The target was immunity protein 8 of a polymorphic toxin system from Burkholderiaceae, or possibly one domain of it. The site on it spanned a helix and neighbouring strands and loops.

Target sequence: MKAEIKSLHSLQLEDRLINYQPDDVSNFGTWIRAHIGPQGEAGSEAFDIEVCTPDWLKSQCAIEGPMWGRHMLIVEAYDYEAIKAVIERYVATCHGDDWAVIAAKLSRMGAWEFEDYQGR

Starting 64-residue minibinder: SELKREAKANVLFVKAQLGKGEMTLDEAKALVAQYLSEYKEAGMSDSDRKAFAQAFDRVLFEFR

Predicted structure:
């Protein structure tokens, strides 16, 4: 079984990621939602990824203090096609006998909607 | 500045309240909206308000 991306959305814009543009491509952080499901089948589950730059991370650490780096894609600058390509490459490596195995691998990249409900 | 220090403390307060279970996510969202409105009224720059809004959003997302 293989996984495929069904759609990419900006959580901030509440629309397709292609329509999102940060004010400063070198200093931004935003959540994206990847809808990913079995290749050739209907349906998908949500995996949320925080795409951000080092300058943005520095400013957020100054506010919040230490941050765990889970489900982050750290880039030098915002580039929709480059970000999409990186996500697609990782998804293409996620193989398994069933969806639960694949979803566990995908959850290394993005916060899975069914990930550990008991807390963090 | 004093306003930014207060805003940092409020980010940490919301995080602590959610972590202790003393505030629901819906209550936290309402409080965050109130804080951001207060920062605007107090004259916080748009760029600083955006940075704090992002920090609050990260906290809220952690407890979703």
């Amino acid at each position: 079984m293989k996984a495929e991306i069904k759609s990419l959305h900006s959580l901030q814009l509440e629309d397709r990621l292609i329509n999102y543009q940060p004010d400063d491509v070198s200093n931004f952080g935003t959540w994206i939602r990847a809808h990913i499901g079995p290749q050739g089948e209907a349906g998908s589950e949500a995996f949320d990824i925080e795409v951000c730059t080092p300058d943005w991370l520095k400013s957020q650490c100054a506010i919040e203090g230490p941050m765990w780096g889970r489900h982050m894609l750290i880039v030098e600058a915002y580039d929709y096609e480059a970000i999409k390509a990186v996500i697609e490459r990782y998804v293409a490596t996620c193989h398994g006998d069933d969806w639960a195995v694949i979803a566990a691998k995908l959850s290394r990249m993005g916060a899975w909607e069914f990930e550990d409900y008991q807390g963090r | 500045s004093e306003l930014k220090r207060e805003a940092k403390a409020n980010v940490l307060f919301v995080k602590a309240q959610l972590g202790k279970g003393e505030m629901t996510l819906d209550e936290a969202k309402a409080l965050v909206a109130q804080y951001l409105s207060e920062y605007k009224e107090a004259g916080m720059s748009d760029s600083d308000r955006k940075a704090f809004a992002q920090a609050f959003d990260r906290v809220l997302f952690e407890f979703r």

The binder's first and third helices met the target helix carrying Trp56, Gln60, Ile63 and Glu64, and the third also reached the target's strand residues Trp31, Asp48 and Glu50. Every structure and binding outcome here was computed, not measured. Each mutant was made from, and compared with, the best design so far, called the template.

## Mutant 1: positions 55 and 61

The binder was changed by p.Ala55Glu and p.Phe61Met. Ala55 had touched target Gln60 and Ile63, while Phe61 had rested against target Trp31, Asp48 and Ala111. What followed for predicted binding was impairment. No reliable placement emerged; glutamate may have suited greasy Ile63 poorly, but neither mutation was tested alone.

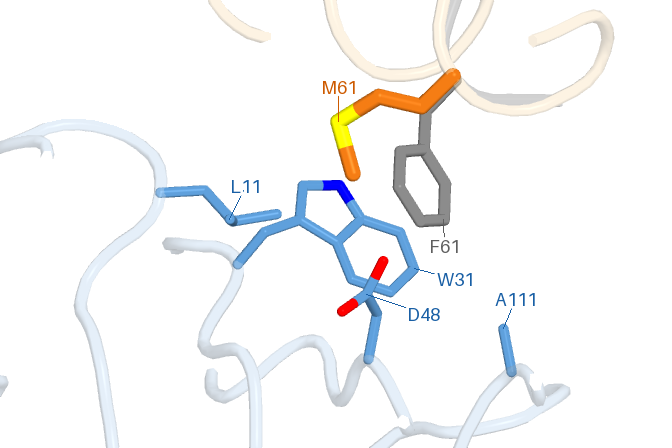
Position 61 in p.Phe61Met, overlaid on the template's pose, with the old side chain gray, the new orange, and target Leu11, Trp31, Asp48 and Ala111 blue. Dashes in these pictures mark polar contacts in a single prediction; some don't hold up in repeat predictions, and the text doesn't count them.

## Mutant 2: positions 51 and 61

Next, p.Ala51Gln altered a residue with a backbone hydrogen bond to target Gln60, and p.Phe61Asp replaced the ring beside target Trp31 and Asp48. Under this pair, modelled binding was worse. The binder's position was uncertain, though repulsion between the new aspartate and Asp48 could have contributed.

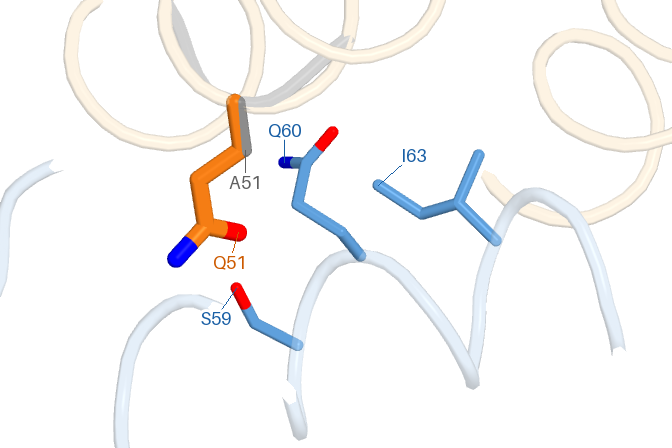
The p.Ala51Gln mutation, overlaid on the template's pose, near target Ser59, Gln60 and Ile63.

## Mutant 3: position 61

On its own, p.Phe61His exchanged that same ring for a polar one. Predicted binding remained comparable, and the template stayed. His61 lay against target Trp31 and hydrogen-bonded to Asp48, while binder Gln54 gained a bond to the backbone of target Gly29. These may have offset the lost contact with target Ala111.

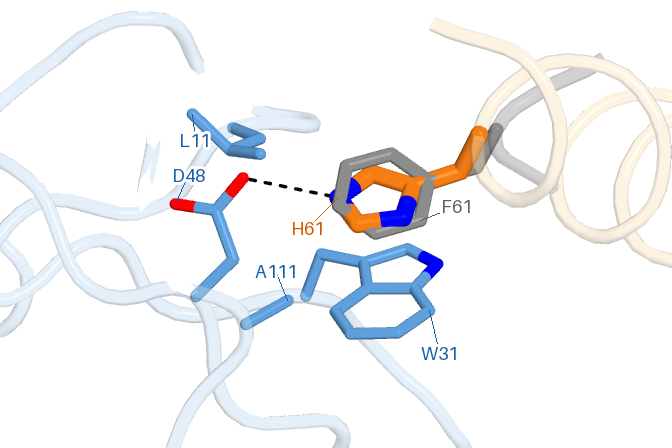
The p.Phe61His mutation among target Leu11, Trp31, Asp48 and Ala111.

## Mutant 4: positions 61 and 62

The p.Phe61Met mutation returned beside target Trp31, now with p.Glu62Arg, which replaced an acid close to target Glu64. Here the mutations raised computed binding, and both were kept. Met61 settled against target Leu11 and Trp31, Arg62 formed a salt bridge with Glu64, and binder Lys15 gained packing there. Turning repulsion into attraction plausibly helped, although the mutations' shares were not separated.

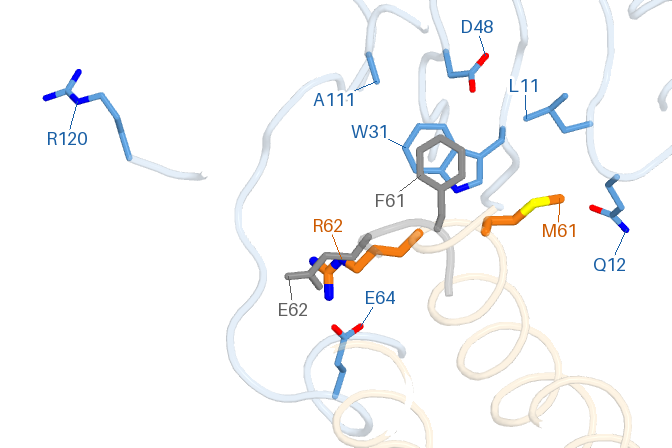
The p.Phe61Met and p.Glu62Arg mutations, with target residues including Leu11, Trp31, Asp48 and Glu64.

## Mutant 5: positions 8, 54, 58 and 64

This mutant combined p.Lys8Phe, p.Gln54Asp, p.Arg58Lys and p.Arg64Lys. Lys8 had touched target Ile63, and Gln54 had hydrogen-bonded to target Trp56. Arg58 had formed salt bridges with target Glu50 and Glu64, and Arg64 with target Asp48. Following these mutations, predicted binding was sharply reduced, with no dependable pose. Lysine keeps arginine's charge but lacks its broad hydrogen-bonding group, one possible cause among several.

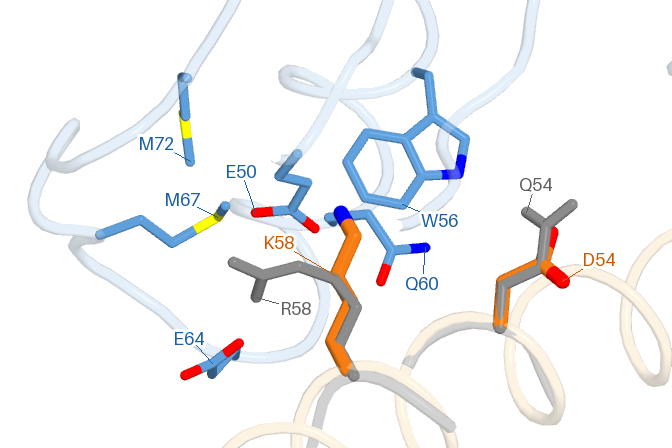
The p.Arg58Lys and p.Gln54Asp mutations, overlaid on the template's pose, near target Glu50, Trp56 and Glu64.

## Mutant 6: position 24

The p.Thr24Ser mutation trimmed a loop residue that had no lasting target contact. This variant was no different from the template in expected binding and was not kept. Serine also stayed off the target, so the missing methyl group probably mattered little.

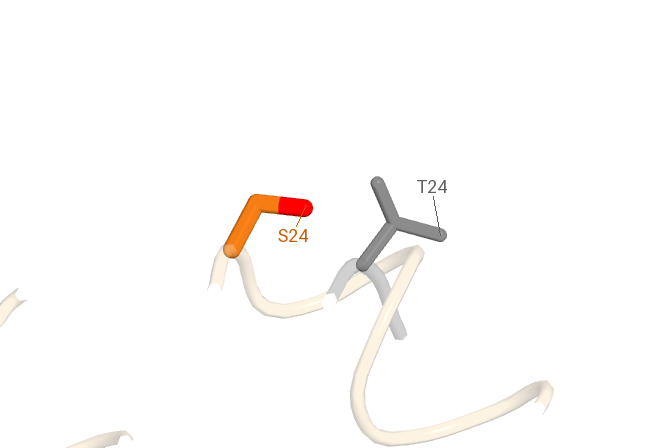
The p.Thr24Ser mutation, with no target residue near enough to show.

## Mutant 7: positions 61 and 64

The binder was changed by p.Met61Phe and p.Arg64Tyr. Met61 had touched target Leu11 and Trp31, and Arg64 had touched Leu11 and paired with target Asp48. The predicted result was impaired binding. No trustworthy pose remained, so the lost charge, the returning ring or both could have been responsible.

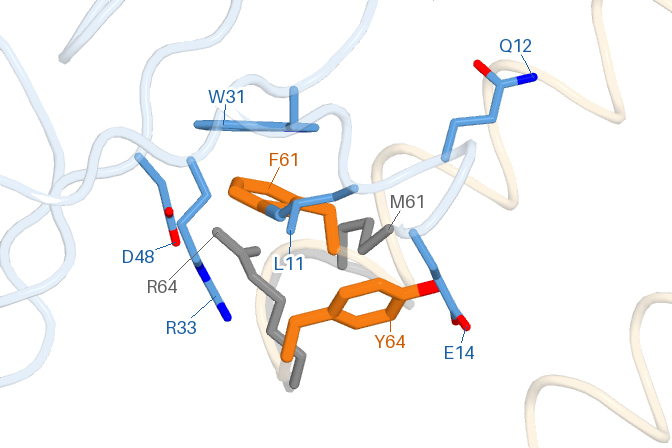
The p.Met61Phe and p.Arg64Tyr mutations near target Leu11, Trp31, Arg33 and Asp48.

## Mutant 8: positions 11, 52, 55 and 64

Together, p.Val11Met, p.Phe52Met and p.Ala55Leu reshaped the binder's surface around target Ile63, while p.Arg64Lys changed the partner of target Asp48. Under these mutations, modelled binding was far worse, and the binder could not be placed reliably. Larger side chains at 11 and 55 may have crowded Ile63, but no mutation was isolated.

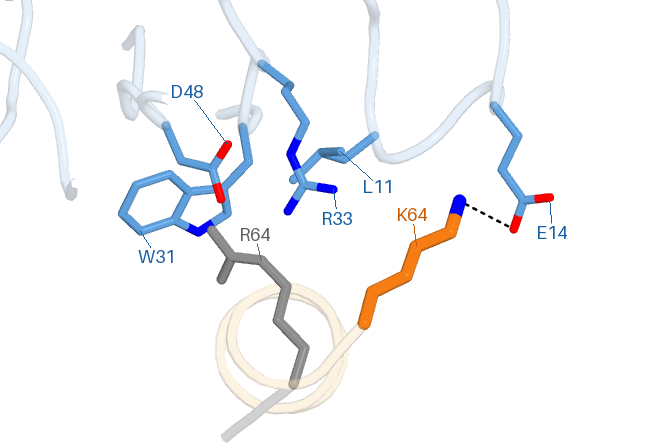
The p.Arg64Lys mutation near target Leu11, Arg33 and Asp48.

## Mutant 9: position 52

With p.Phe52His, a ring resting on target Ile63 became more polar. Computed binding remained comparable, leaving the template unchanged. His52 still met Ile63, which perhaps sufficed. Binder Lys15 lost its packing against target Glu64 and binder Arg62 its salt bridge there, suggesting that neither contact was essential.

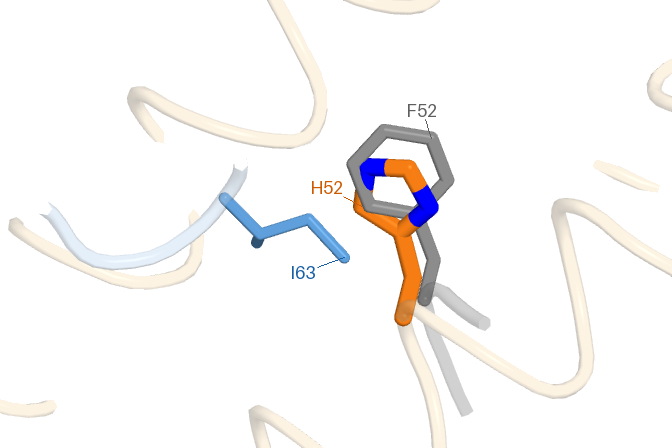
The p.Phe52His mutation beside target Ile63.

## Mutant 10: position 54

This time p.Gln54Asp came alone, replacing the glutamine that hydrogen-bonded to target Trp56. Here the mutation greatly raised predicted binding and entered the template. Asp54 kept the bond and also packed against Trp56. A shorter, charged side chain may have made a better partner for the indole NH. Mutant 5's loss therefore probably involved its other mutations.

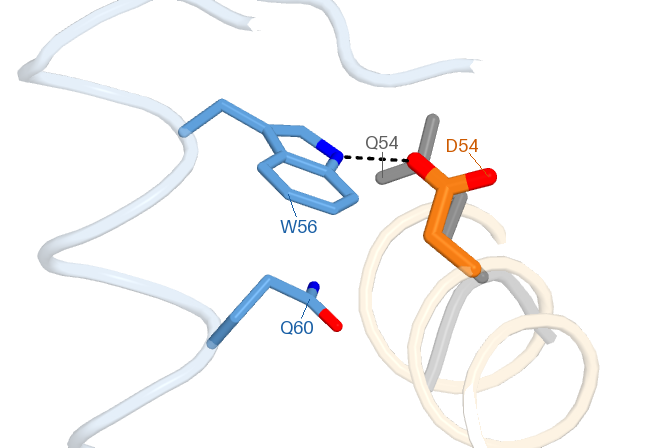
The p.Gln54Asp mutation beside target Trp56 and Gln60.

## Mutant 11: position 58

The p.Arg58His mutation removed an arginine that bridged target Glu50 and Glu64 and lay against target Trp56, Gln60 and Met67. Following it, expected binding was reduced. His58 managed only a hydrogen bond to Glu50 and contact with Met67. Shorter and mostly neutral, histidine apparently could not serve both acids.

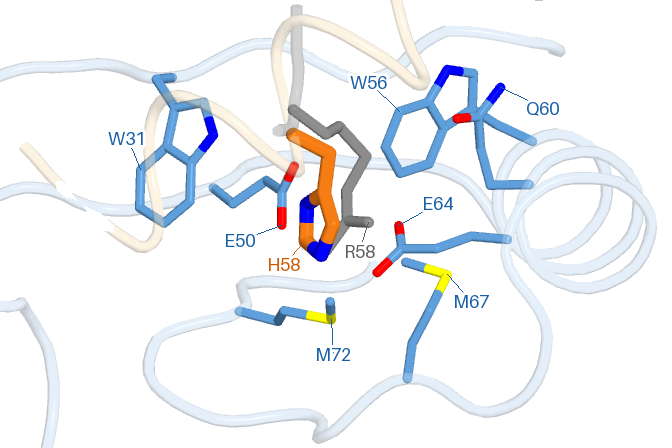
The p.Arg58His mutation among target Glu50, Trp56, Gln60, Glu64 and Met67.

## Mutant 12: positions 51 and 57

Next came p.Ala51Leu and p.Asp57Met. Ala51 had offered only its backbone bond to target Gln60, and Asp57 had made no persistent contact. This variant was a stronger predicted binder than the template and replaced it. Leu51 kept the bond and reached target Ile63, while Met57 met target Trp31. Either or both may have helped by covering hydrophobic surface.

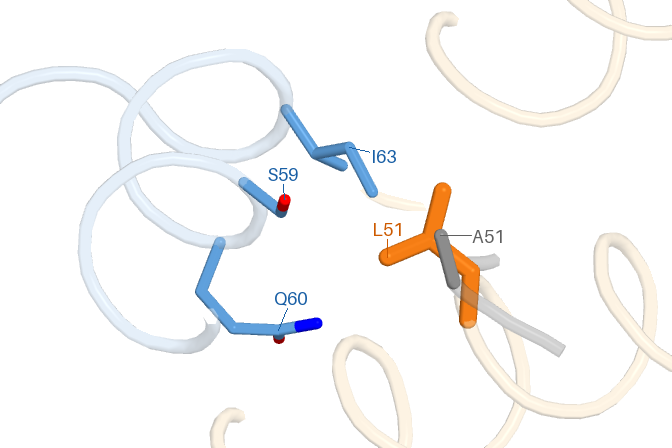
The p.Ala51Leu mutation beside target Ser59, Gln60 and Ile63.

## Mutant 13: positions 6, 47, 49 and 63

The binder was changed by p.Glu6Ile, p.Ser47Ala, p.Arg49Tyr and p.Phe63Ala, all at positions without stable target contacts. What followed was enhanced binding in the prediction, and all were carried forward. The new residues also stayed off the target, so their contacts did not explain the gain. The effect may have been indirect: binder Met57 now reached target Leu11 and Gln12, and binder Arg62 reached target Trp31.

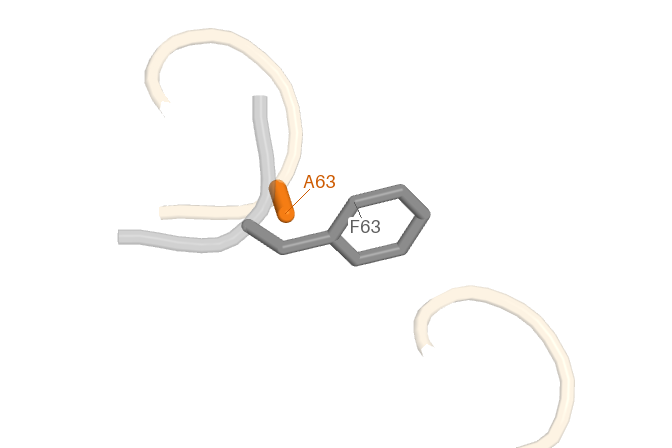
The p.Phe63Ala mutation, with no target residue close enough to draw.

## Mutant 14: positions 62 and 64

This mutant carried p.Arg62Tyr and p.Arg64Ile. By now Arg62 paired with target Glu50, lay on Trp31 and hydrogen-bonded to the backbone of target Arg70, while Arg64 paired with target Asp48. Under these mutations, computed binding was much worse. Tyr62 preserved the Trp31 and Arg70 contacts, but Ile64 merely grazed the target's C-terminal tail. Losing the salt bridges was the likely cost.

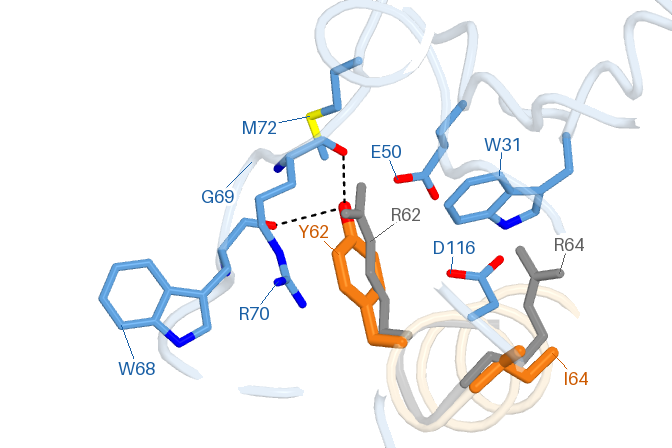
The p.Arg62Tyr and p.Arg64Ile mutations near target Trp31, Glu50, Arg70 and Asp116.

## Mutant 15: positions 12 and 64

The p.Leu12Ile mutation altered a residue resting on target Glu64, and p.Arg64Leu removed the partner of target Asp48. Predicted binding after this pair deteriorated. Ile12 only brushed target Ile63, and Leu64 found no regular partner. Binder Arg62 no longer sat near the like charge of target Arg70, but that relief apparently did not repay the lost contacts.

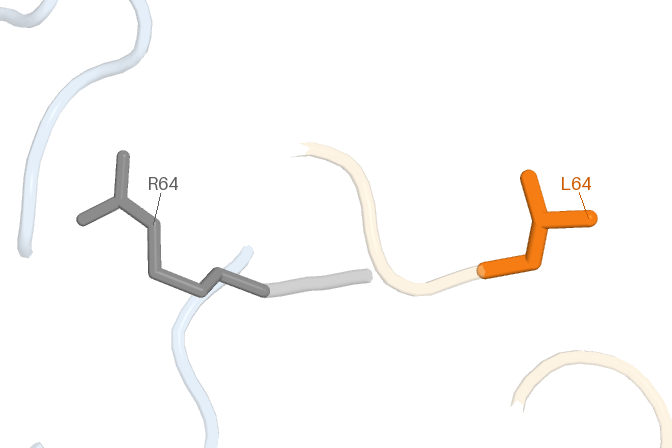
The p.Arg64Leu mutation, with the old binder overlaid on the new pose and no target residue in range.

## Mutant 16: positions 15, 51, 58 and 62

This mutant joined p.Lys15Arg, p.Leu51Val, p.Arg58Glu and p.Arg62Met. Leu51 had touched target Ser59, Gln60 and Ile63, and the other three had formed salt bridges with target Glu50, Glu64 or both. Here the mutations lowered modelled binding steeply, leaving no credible pose. Putting glutamate between those acids was a plausible cause, though not an isolated one.

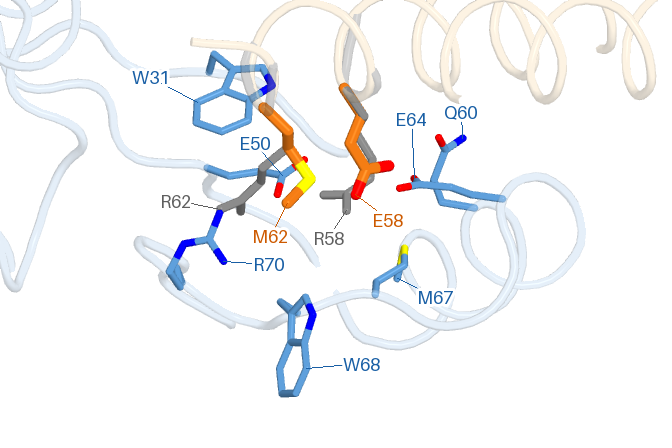
The p.Arg58Glu and p.Arg62Met mutations, overlaid on the template's pose, near target Trp31, Glu50, Glu64 and Arg70.

## Mutant 17: positions 34 and 52

The p.Gln34Ser mutation changed a second-helix residue with no consistent target contact, and p.Phe52Tyr modified the ring against target Ile63. Following these, predicted binding was essentially unaltered, and neither was kept. Ser34 stayed off the target and Tyr52 still met Ile63, suggesting room for the added hydroxyl.

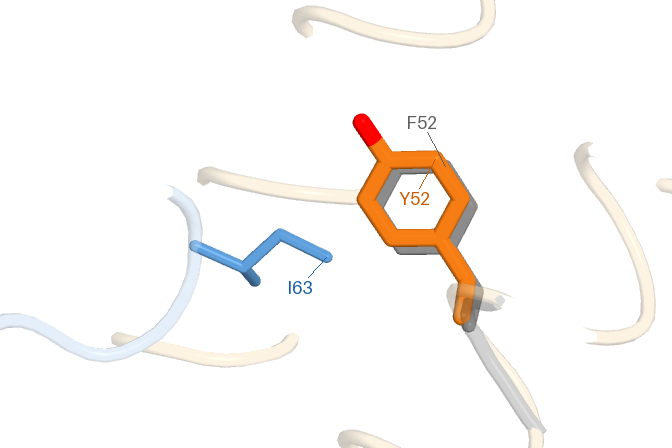
The p.Phe52Tyr mutation beside target Ile63.

## What the predictions favored

The best design was mutant 13, predicted to bind far better than the start through a confidently modelled interface. It carried p.Glu6Ile, p.Ser47Ala, p.Arg49Tyr, p.Ala51Leu, p.Gln54Asp, p.Asp57Met, p.Phe61Met, p.Glu62Arg and p.Phe63Ala.

Final sequence: SELKRIAKANVLFVKAQLGKGEMTLDEAKALVAQYLSEYKEAGMSDADYKLFADAFMRVLMRAR

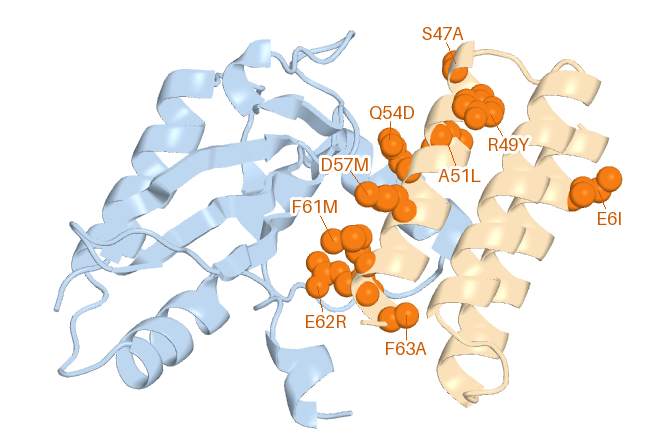
The final complex, with the target pale blue, the binder pale orange and side chains that differ from the start as orange spheres.

The binder's third helix carried most of the interface. The predictions favored aspartate at 54 against target Trp56, the clearest gain from a single mutation. They also favored arginines facing the target's acids: 58 between Glu50 and Glu64, 62 beside Glu50, and 64 beside Asp48. On the first helix, binder Leu12 and Lys15 added contact with target Glu64.

Around these charges, the favored design covered hydrophobic surface. Binder Lys8, Val11, Leu51, Phe52 and the small Ala55 surrounded target Ile63, with histidine or tyrosine also tolerated at 52. Flexible methionines at 57 and 61 covered target Leu11 and Trp31, though each arrived alongside another mutation.

The predictions argued most directly against shortening and neutralizing binder Arg58. Evidence from combined mutations also counselled against acids at 55, 58, 61 or 62, extra bulk at 11 and 55, and giving up the arginine at 62 or 64. Even lysine at 58 or 64 appeared only in mutants predicted to bind far worse.